The target is a hemerythrin-like domain-containing protein from Mycobacteriaceae.

Target sequence: MVETFVHSTDDVVEFLRGQHNQIKDMFDDVVHASGSPARERAFVELRQLLAVHETAEEMVVHPRARRDIDGGDIIVDARLLEEHEAKEQLAALEDMDIDSQEFMDALIVFKATVVDHAEREETPRSSTGSSATSPQMS

Starting minibinder sequence: NEYIRKFFDQLEYIYDAFLNTDNPRVKRTLAETYNLLFRLMLDYFEENGDDDDEDREEYEAFREEAEDMYEDIRDAVDGDGDDDDFFGR

Here is the predicted structure of the unmutated complex.
Amino acid sequence: MVETFVHSTDDVVEFLRGQHNQIKDMFDDVVHASGSPARERAFVELRQLLAVHETAEEMVVHPRARRDIDGGDIIVDARLLEEHEAKEQLAALEDMDIDSQEFMDALIVFKATVVDHAEREETPRSSTGSSATSPQMS
Amino acid sequence: NEYIRKFFDQLEYIYDAFLNTDNPRVKRTLAETYNLLFRLMLDYFEENGDDDDEDREEYEAFREEAEDMYEDIRDAVDGDGDDDDFFGR
Repeated sequence: MVETFVHSTDDVVEFLRGQHNQIKDMFDDVVHASGSPARERAFVELRQLLAVHETAEEMVVHPRARRDIDGGDIIVDARLLEEHEAKEQLAALEDMDIDSQEFMDALIVFKATVVDHAEREETPRSSTGSSATSPQMS
Repeated sequence: NEYIRKFFDQLEYIYDAFLNTDNPRVKRTLAETYNLLFRLMLDYFEENGDDDDEDREEYEAFREEAEDMYEDIRDAVDGDGDDDDFFGR
């Protein structure tokens, strides 16, 4: 089974791309959970997968991008800043009352950050813009 | 070696996450990601390992622990796991 795992950048990219879709679905699970216990479980599961996914990007995707892409260092440094920001947003969410409006508002902002980050990783040359980093979701 | 320690720290994190979730889909994703990173750690050391006794000893210790954790994950998913772990705790 090493072939599906070790073999190529394409296999890793496809694997991580599938996780992006799963993460998007898991945000919806948190939003639509029926009651606080279900929402807490969904949020824990989302947090766990995000942490695992982000680390896999840092260890597999980013070193290859630094090596293989013109201007790869600048691209990767930008992605790492996004990841740091996402970690801070997640930590703030973990301290909030999961039933509060504050949590829901922050969760929506966090989802936007994660989705935008995922989109940029799928298209490293896409630097069109500030739309993906919308300041303040007001 | 900085990368080997980083691999091991992540493998350990995935293992903890795997133990703490009852959701079968999440467990499966964590197991698959563990397998991915474990194999990449092995490949990385094979390509970039050096002959320094300190680094080699550290790697072998991490590798042995990572293999133990991998065995636990595999047993829970494939052979020893009851289907109940995946569907309805």

All structures here are predicted, and each substitution's effect on binding is inferred from those predictions rather than measured.

## Design 1

What happens when the binder's leucine 30, in helix 2, changes to isoleucine?

Result: Computed binding goes up, and this design becomes the reference. Leucine only grazes the target's Val52, whereas isoleucine packs against it, suggesting that the earlier branch in its side chain fits better. The binder also shifts, gaining and losing contacts elsewhere.

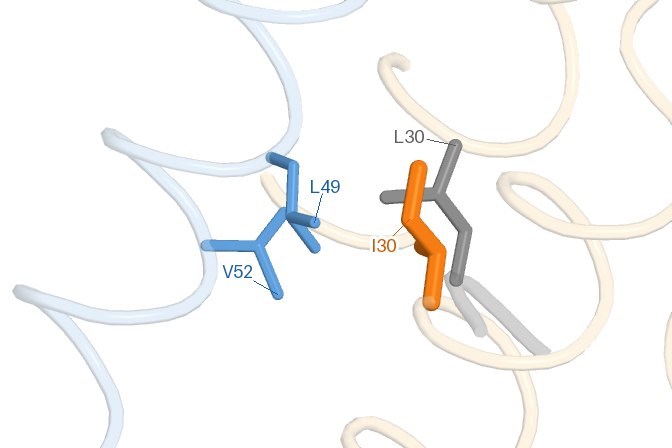
Leucine 30 to isoleucine near the target's Leu49 and Val52, with the old side chain gray, the new one orange and target residues blue. Throughout, dashed lines are the polar contacts of just the one model drawn; the text goes by what most predictions agree on, which may be fewer bonds.

## Design 2

How does the binder fare with arginine 25 to glutamate, in helix 2?

Result: Computed binding holds steady. Both side chains merely brush the target's Gln22, which may be why reversing the charge matters little.

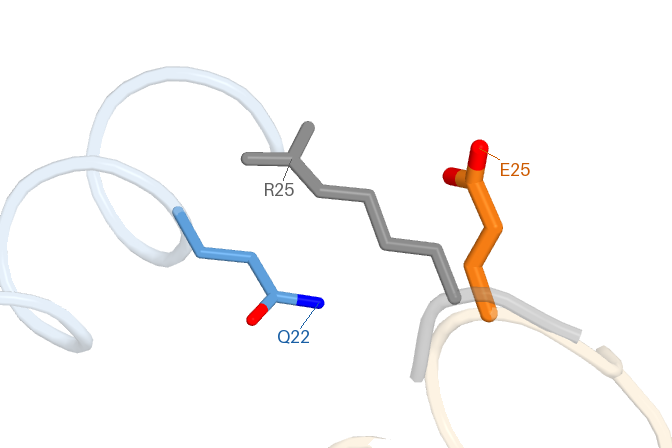
Arginine 25 to glutamate, with the target's Gln22.

## Design 3

What follows from changing the binder's leucine 37, in helix 2, to valine?

Result: There is little change in computed binding. The shorter valine gives up packing on the target's Ala56 and just reaches its Met59. As the binder shifts, its Leu36 meets the target's Val60, perhaps compensating.

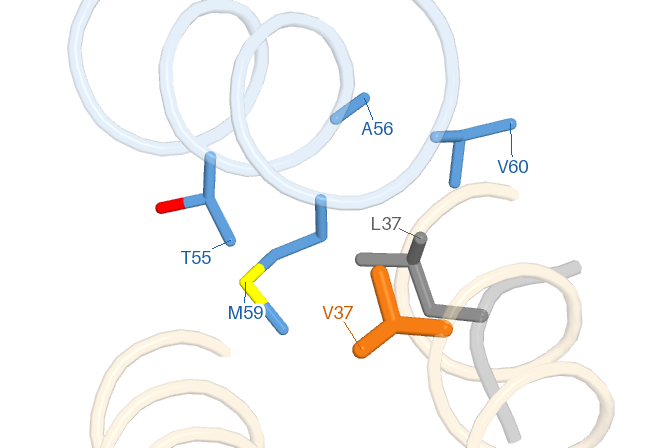
Leucine 37 to valine, with the target's Ala56 and Met59.

## Design 4

What is the effect of glutamate 32 to asparagine in the binder's second helix?

Result: Computed binding stays level. Both residues lie against the target's Phe15, a contact that apparently needs no negative charge.

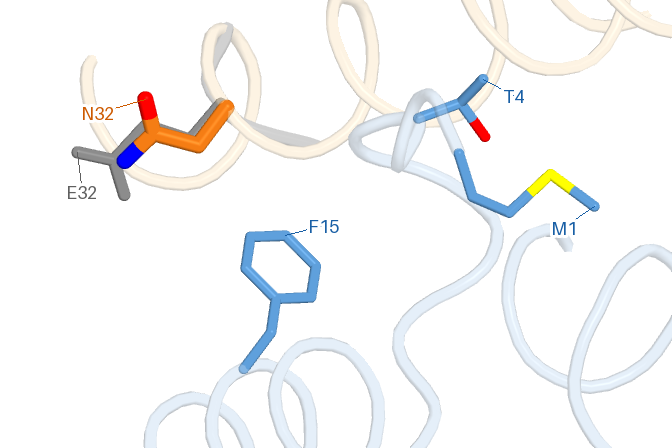
Glutamate 32 to asparagine, with the target's Phe15.

## Design 5

What if the binder's helix 2 takes both valine 26 to alanine and leucine 37 to phenylalanine?

Result: Computed binding goes down sharply, and the binder can no longer be placed reliably. In the reference, these positions pack on the target's Met26 and Ala56, respectively. Lost packing at 26 or crowding at 37 could be responsible, but the pair cannot be separated.

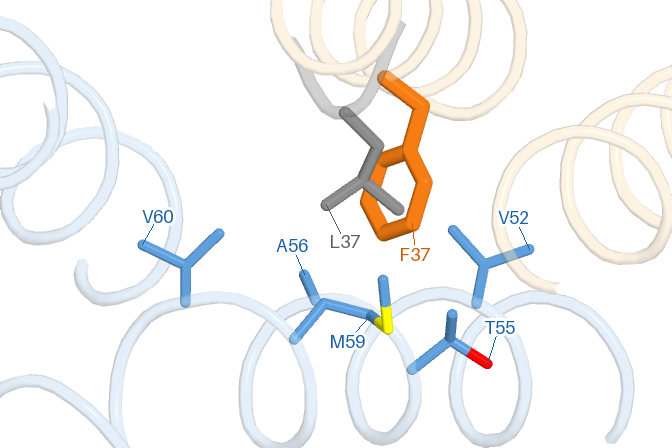
Leucine 37 to phenylalanine, with the target's Ala56, Met59 and Val60.

## Design 6

How do tyrosine 13 to tryptophan and isoleucine 14 to glutamine together affect the binder's first helix?

Result: Computed binding goes down. Tryptophan keeps tyrosine's contact with the target's Ala51, while glutamine retains the target's Val52 but loses its Thr55. A polar amide may suit this patch poorly, though the larger ring could also contribute.

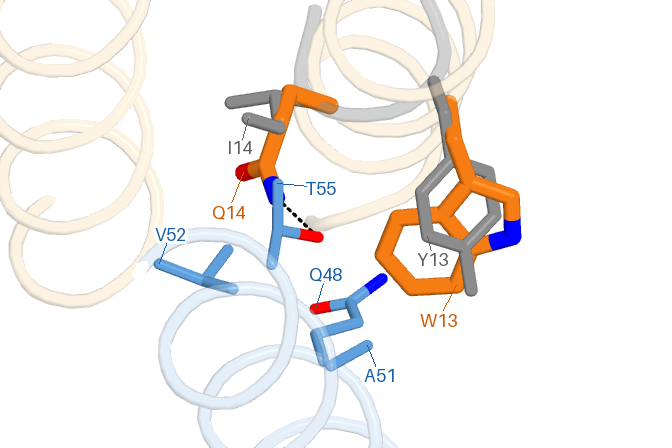
Tyrosine 13 to tryptophan and isoleucine 14 to glutamine, with the target's Ala51, Val52 and Thr55.

## Design 7

What comes of asparagine 23 to glutamine, in the loop between the binder's first two helices?

Result: Computed binding is about the same. The longer amide still packs on the target's Glu45 but loses the hydrogen bond to it. The binder's Val26 gains contact with that glutamate, possibly offsetting the loss.

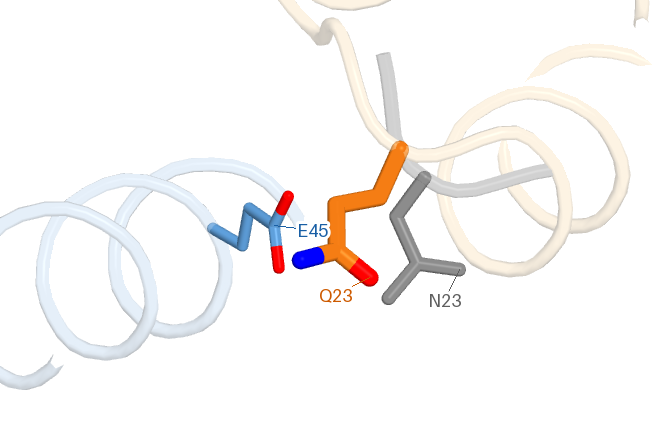
Asparagine 23 to glutamine, with the target's Glu45.

## Design 8

What does glutamine 10 to leucine do in the binder's helix 1?

Result: Down goes computed binding. Leucine keeps the contacts with the target's Thr55 and Met59 and adds its Ala56, but the binder shifts and its Ile14 leaves the target's Thr55. Glutamine hydrogen-bonds to that threonine in the starting design, so a polar tip may help here.

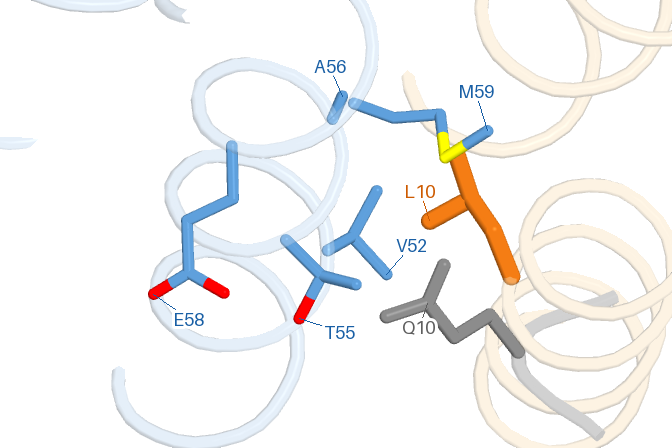
Glutamine 10 to leucine, with the target's Thr55, Ala56 and Met59.

## Design 9

What happens when the binder combines isoleucine 14 to valine with leucine 37 to glutamate?

Result: Computed binding hardly moves. Valine preserves packing on the target's Val52 and Thr55. Where leucine packed on the target's Ala56, glutamate spans its Thr55, Ala56 and Met59 in a shifted pose, hydrogen-bonding to Thr55 and the Ala56 backbone. These bonds may only repay the cost of burying a charge, or the substitutions may cancel.

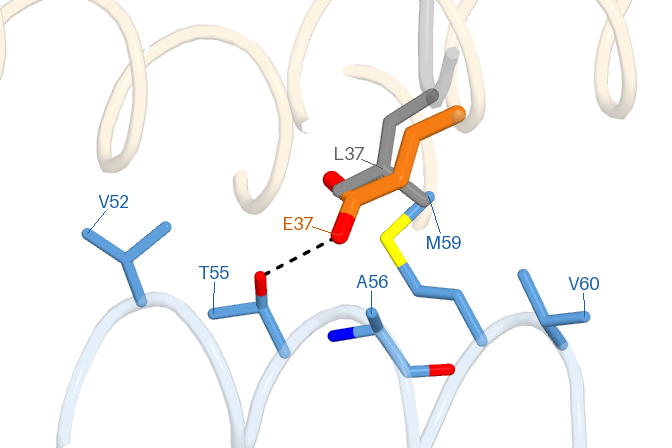
Isoleucine 14 to valine and leucine 37 to glutamate in a view of position 37, with the target's Thr55, Ala56 and Met59.

## Design 10

How does threonine 33 to valine play out in the binder's helix 2?

Result: Computed binding goes down. Valine has nearly the same shape and keeps the packing on the target's Phe15 and Val52, but has no hydroxyl to bond with its Gln19. That missing hydrogen bond is the likely cause.

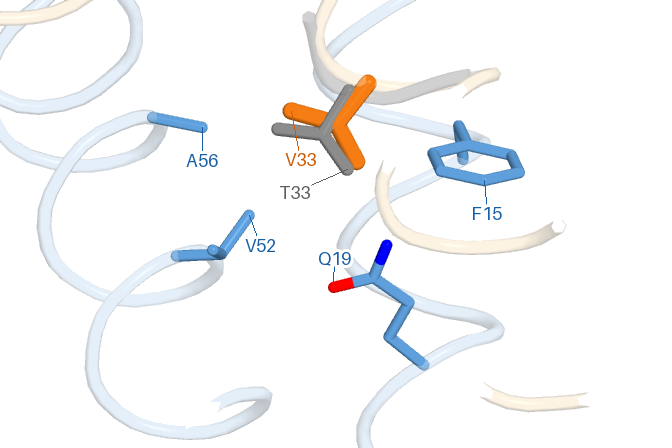
Threonine 33 to valine, with the target's Phe15, Gln19 and Val52.

## Design 11

And the binder's arginine 28 to isoleucine, in the same helix?

Result: Computed binding is essentially unchanged. Neither residue makes lasting contact with the target, so this position seems to contribute little.

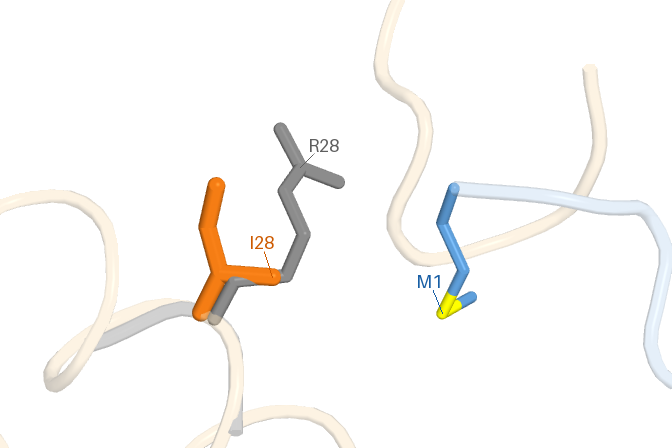
Arginine 28 to isoleucine, with the target's Met1.

## Design 12

What is the outcome of changing the binder's leucine 37 to lysine?

Result: Computed binding goes down steeply, and no dependable arrangement is predicted. Leucine packed on the target's Ala56, in a largely nonpolar patch. Since the glutamate design was tolerated, the trouble may be lysine's length or positive charge rather than polarity itself.

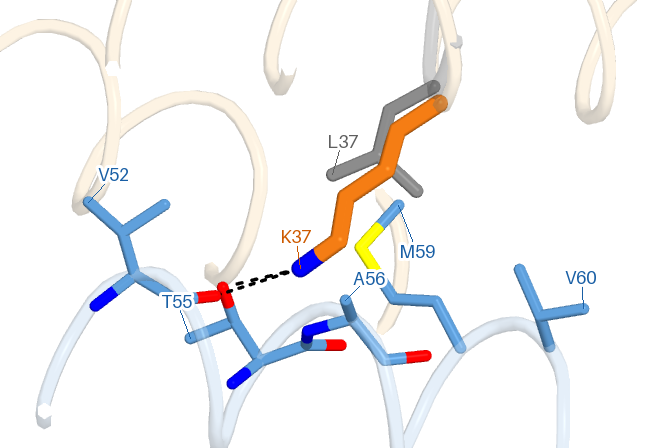
Leucine 37 to lysine, with the target's Ala56, Met59 and Val60.

## Design 13

What happens with leucine 40 to alanine, farther along the binder's helix 2?

Result: Computed binding goes up by a large margin, making this the new reference. Alanine still touches the target's Val60. The binder shifts so that its Leu36 also reaches that valine, while its Glu32 eases off the target's Phe15. Removing bulk probably lets the helix seat better.

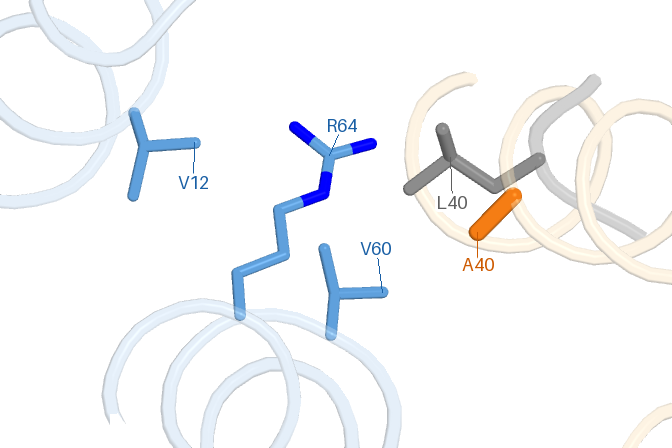
Leucine 40 to alanine, with the target's Val12, Val60 and Arg64.

## Design 14

What follows when the binder's glutamate 32 changes to lysine?

Result: Computed binding goes down. Both residues only skim the target's Phe15, so local contacts do not explain the drop. Elsewhere, the binder's Thr21 loses a hydrogen bond to the target's Gln48.

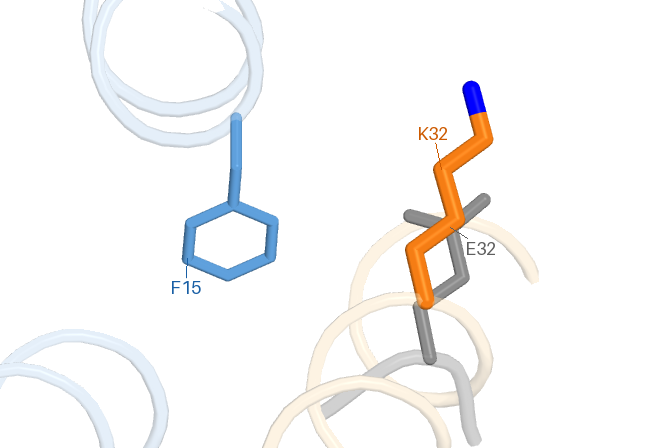
Glutamate 32 to lysine, with the target's Phe15.

## Design 15

How does the binder fare with tyrosine 13 to phenylalanine plus alanine 17 to threonine, both in helix 1?

Result: Computed binding goes up, and both substitutions pass into the new reference. Phenylalanine keeps a ring against the target's Ala51. Alanine scarcely reached the target's Val52, whereas threonine packs on both it and the target's Gln48, which gains a hydrogen bond to the backbone of the binder's Asn20. Fuller packing may explain the gain, but neither substitution is tested alone.

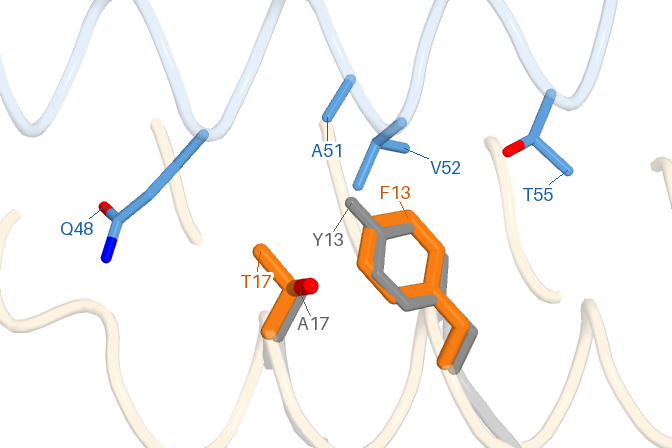
Tyrosine 13 to phenylalanine and alanine 17 to threonine, with the target's Gln48, Ala51 and Val52.

## Design 16

What does threonine 29 to glutamine do in the binder's helix 2?

Result: Computed binding goes down. Threonine packs among the target's Gln19, Gln22 and Leu49 and hydrogen-bonds to Gln22. Glutamine still touches Gln22 but bonds to Gln19 instead and loses Leu49. The binder shifts, its Thr33 leaving the target's Phe15, which suggests the longer chain fits poorly.

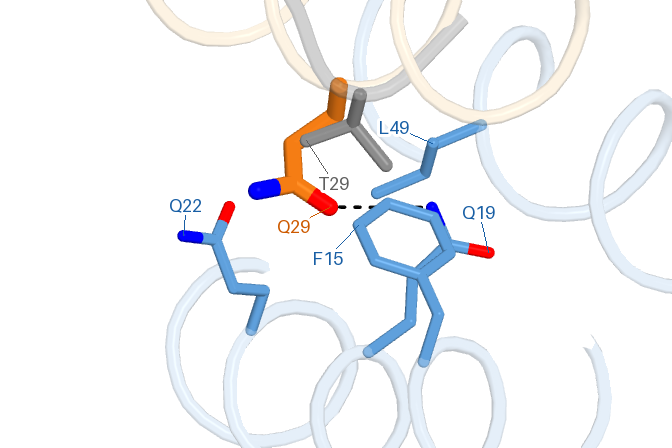
Threonine 29 to glutamine, with the target's Gln19, Gln22 and Leu49.

## Design 17

What does the binder's asparagine 23 to glutamine do in the current reference?

Result: This time computed binding goes down. Packing on the target's Glu45 again survives without the hydrogen bond, but now the binder shifts, and its Leu36 and Leu37 lose the target's Val60. A substitution's effect evidently depends on the surrounding sequence.

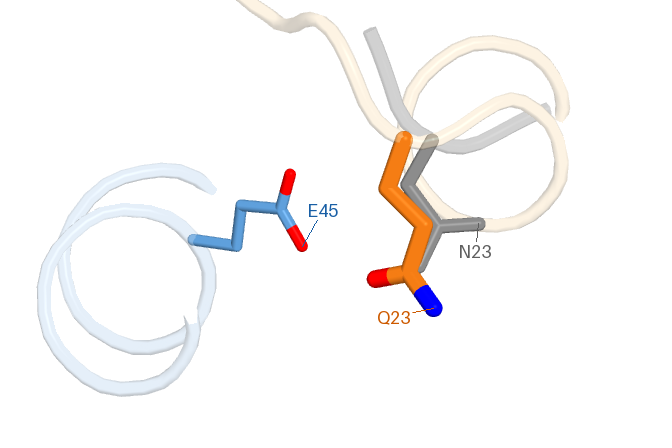
Asparagine 23 to glutamine, with the target's Glu45.

## Design 18

What if the binder takes phenylalanine 13 to leucine together with threonine 17 to asparagine?

Result: The pair sends computed binding down. Leucine loses the ring's contact with the target's Ala51 and only grazes its Thr55. Asparagine keeps the target's Val52 but loses its Gln48, which also stops hydrogen-bonding to the binder's Thr21. Either substitution could be responsible.

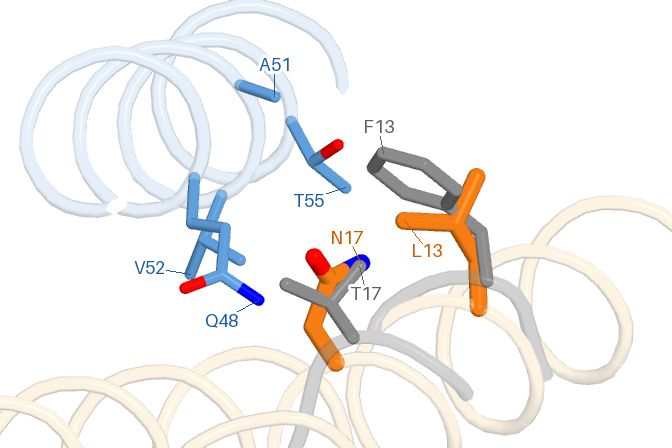
Phenylalanine 13 to leucine and threonine 17 to asparagine, with the target's Gln48, Ala51 and Val52.

## Design 19

What is the effect of leucine 36 to glutamate in the binder's helix 2?

Result: Computed binding goes down. Leucine bridges the target's Phe15 and Val60, while glutamate keeps only Phe15. In the shifted pose, the binder's Leu37 also loses that valine. A charge probably sits poorly between these nonpolar side chains.

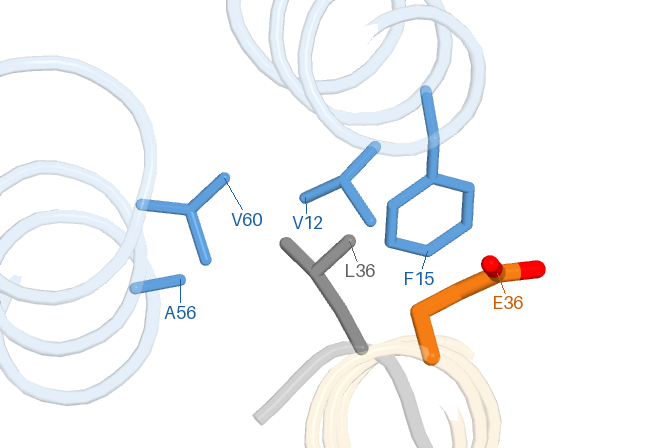
Leucine 36 to glutamate, with the target's Phe15 and Val60.

## What the predictions favor

Design 15 is the best overall, with computed binding far above the start and a confidently predicted interface. It carries leucine 30 to isoleucine, leucine 40 to alanine, tyrosine 13 to phenylalanine and alanine 17 to threonine.

Final sequence: NEYIRKFFDQLEFIYDTFLNTDNPRVKRTIAETYNLLFRAMLDYFEENGDDDDEDREEYEAFREEAEDMYEDIRDAVDGDGDDDDFFGR

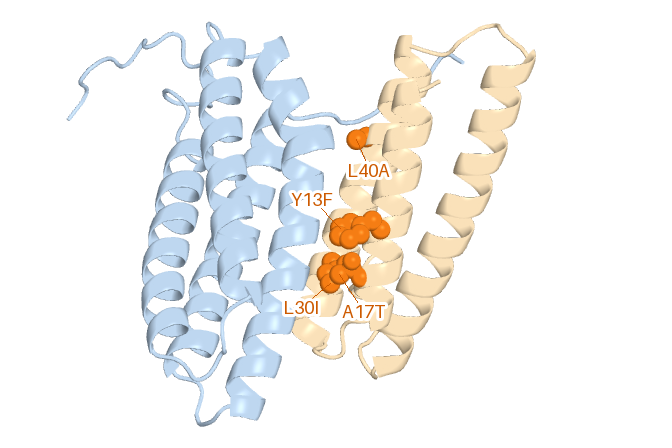
The whole final complex, with the target pale blue, the binder pale orange and side chains that differ from the start as orange spheres.

The predictions favor branched side chains at binder positions 14, 17 and 30 around the target's Val52, with phenylalanine at 13 against its Ala51. Near the target's Val60, they favor leucine at binder position 36 and a small residue at 40. Binder position 37 accepts leucine or valine, and glutamate at least alongside valine at 14.

The favored polar residues have specific partners: the binder's Gln10, Asn23, Thr29 and Thr33 hydrogen-bond to the target's Thr55, Glu45, Gln22 and Gln19, respectively. Binder positions 25 and 28 appear tolerant.

The predictions argue against nonpolar replacements at binder positions 10 and 33, longer side chains at 23 and 29, glutamate at 36, and lysine at 32 or especially 37.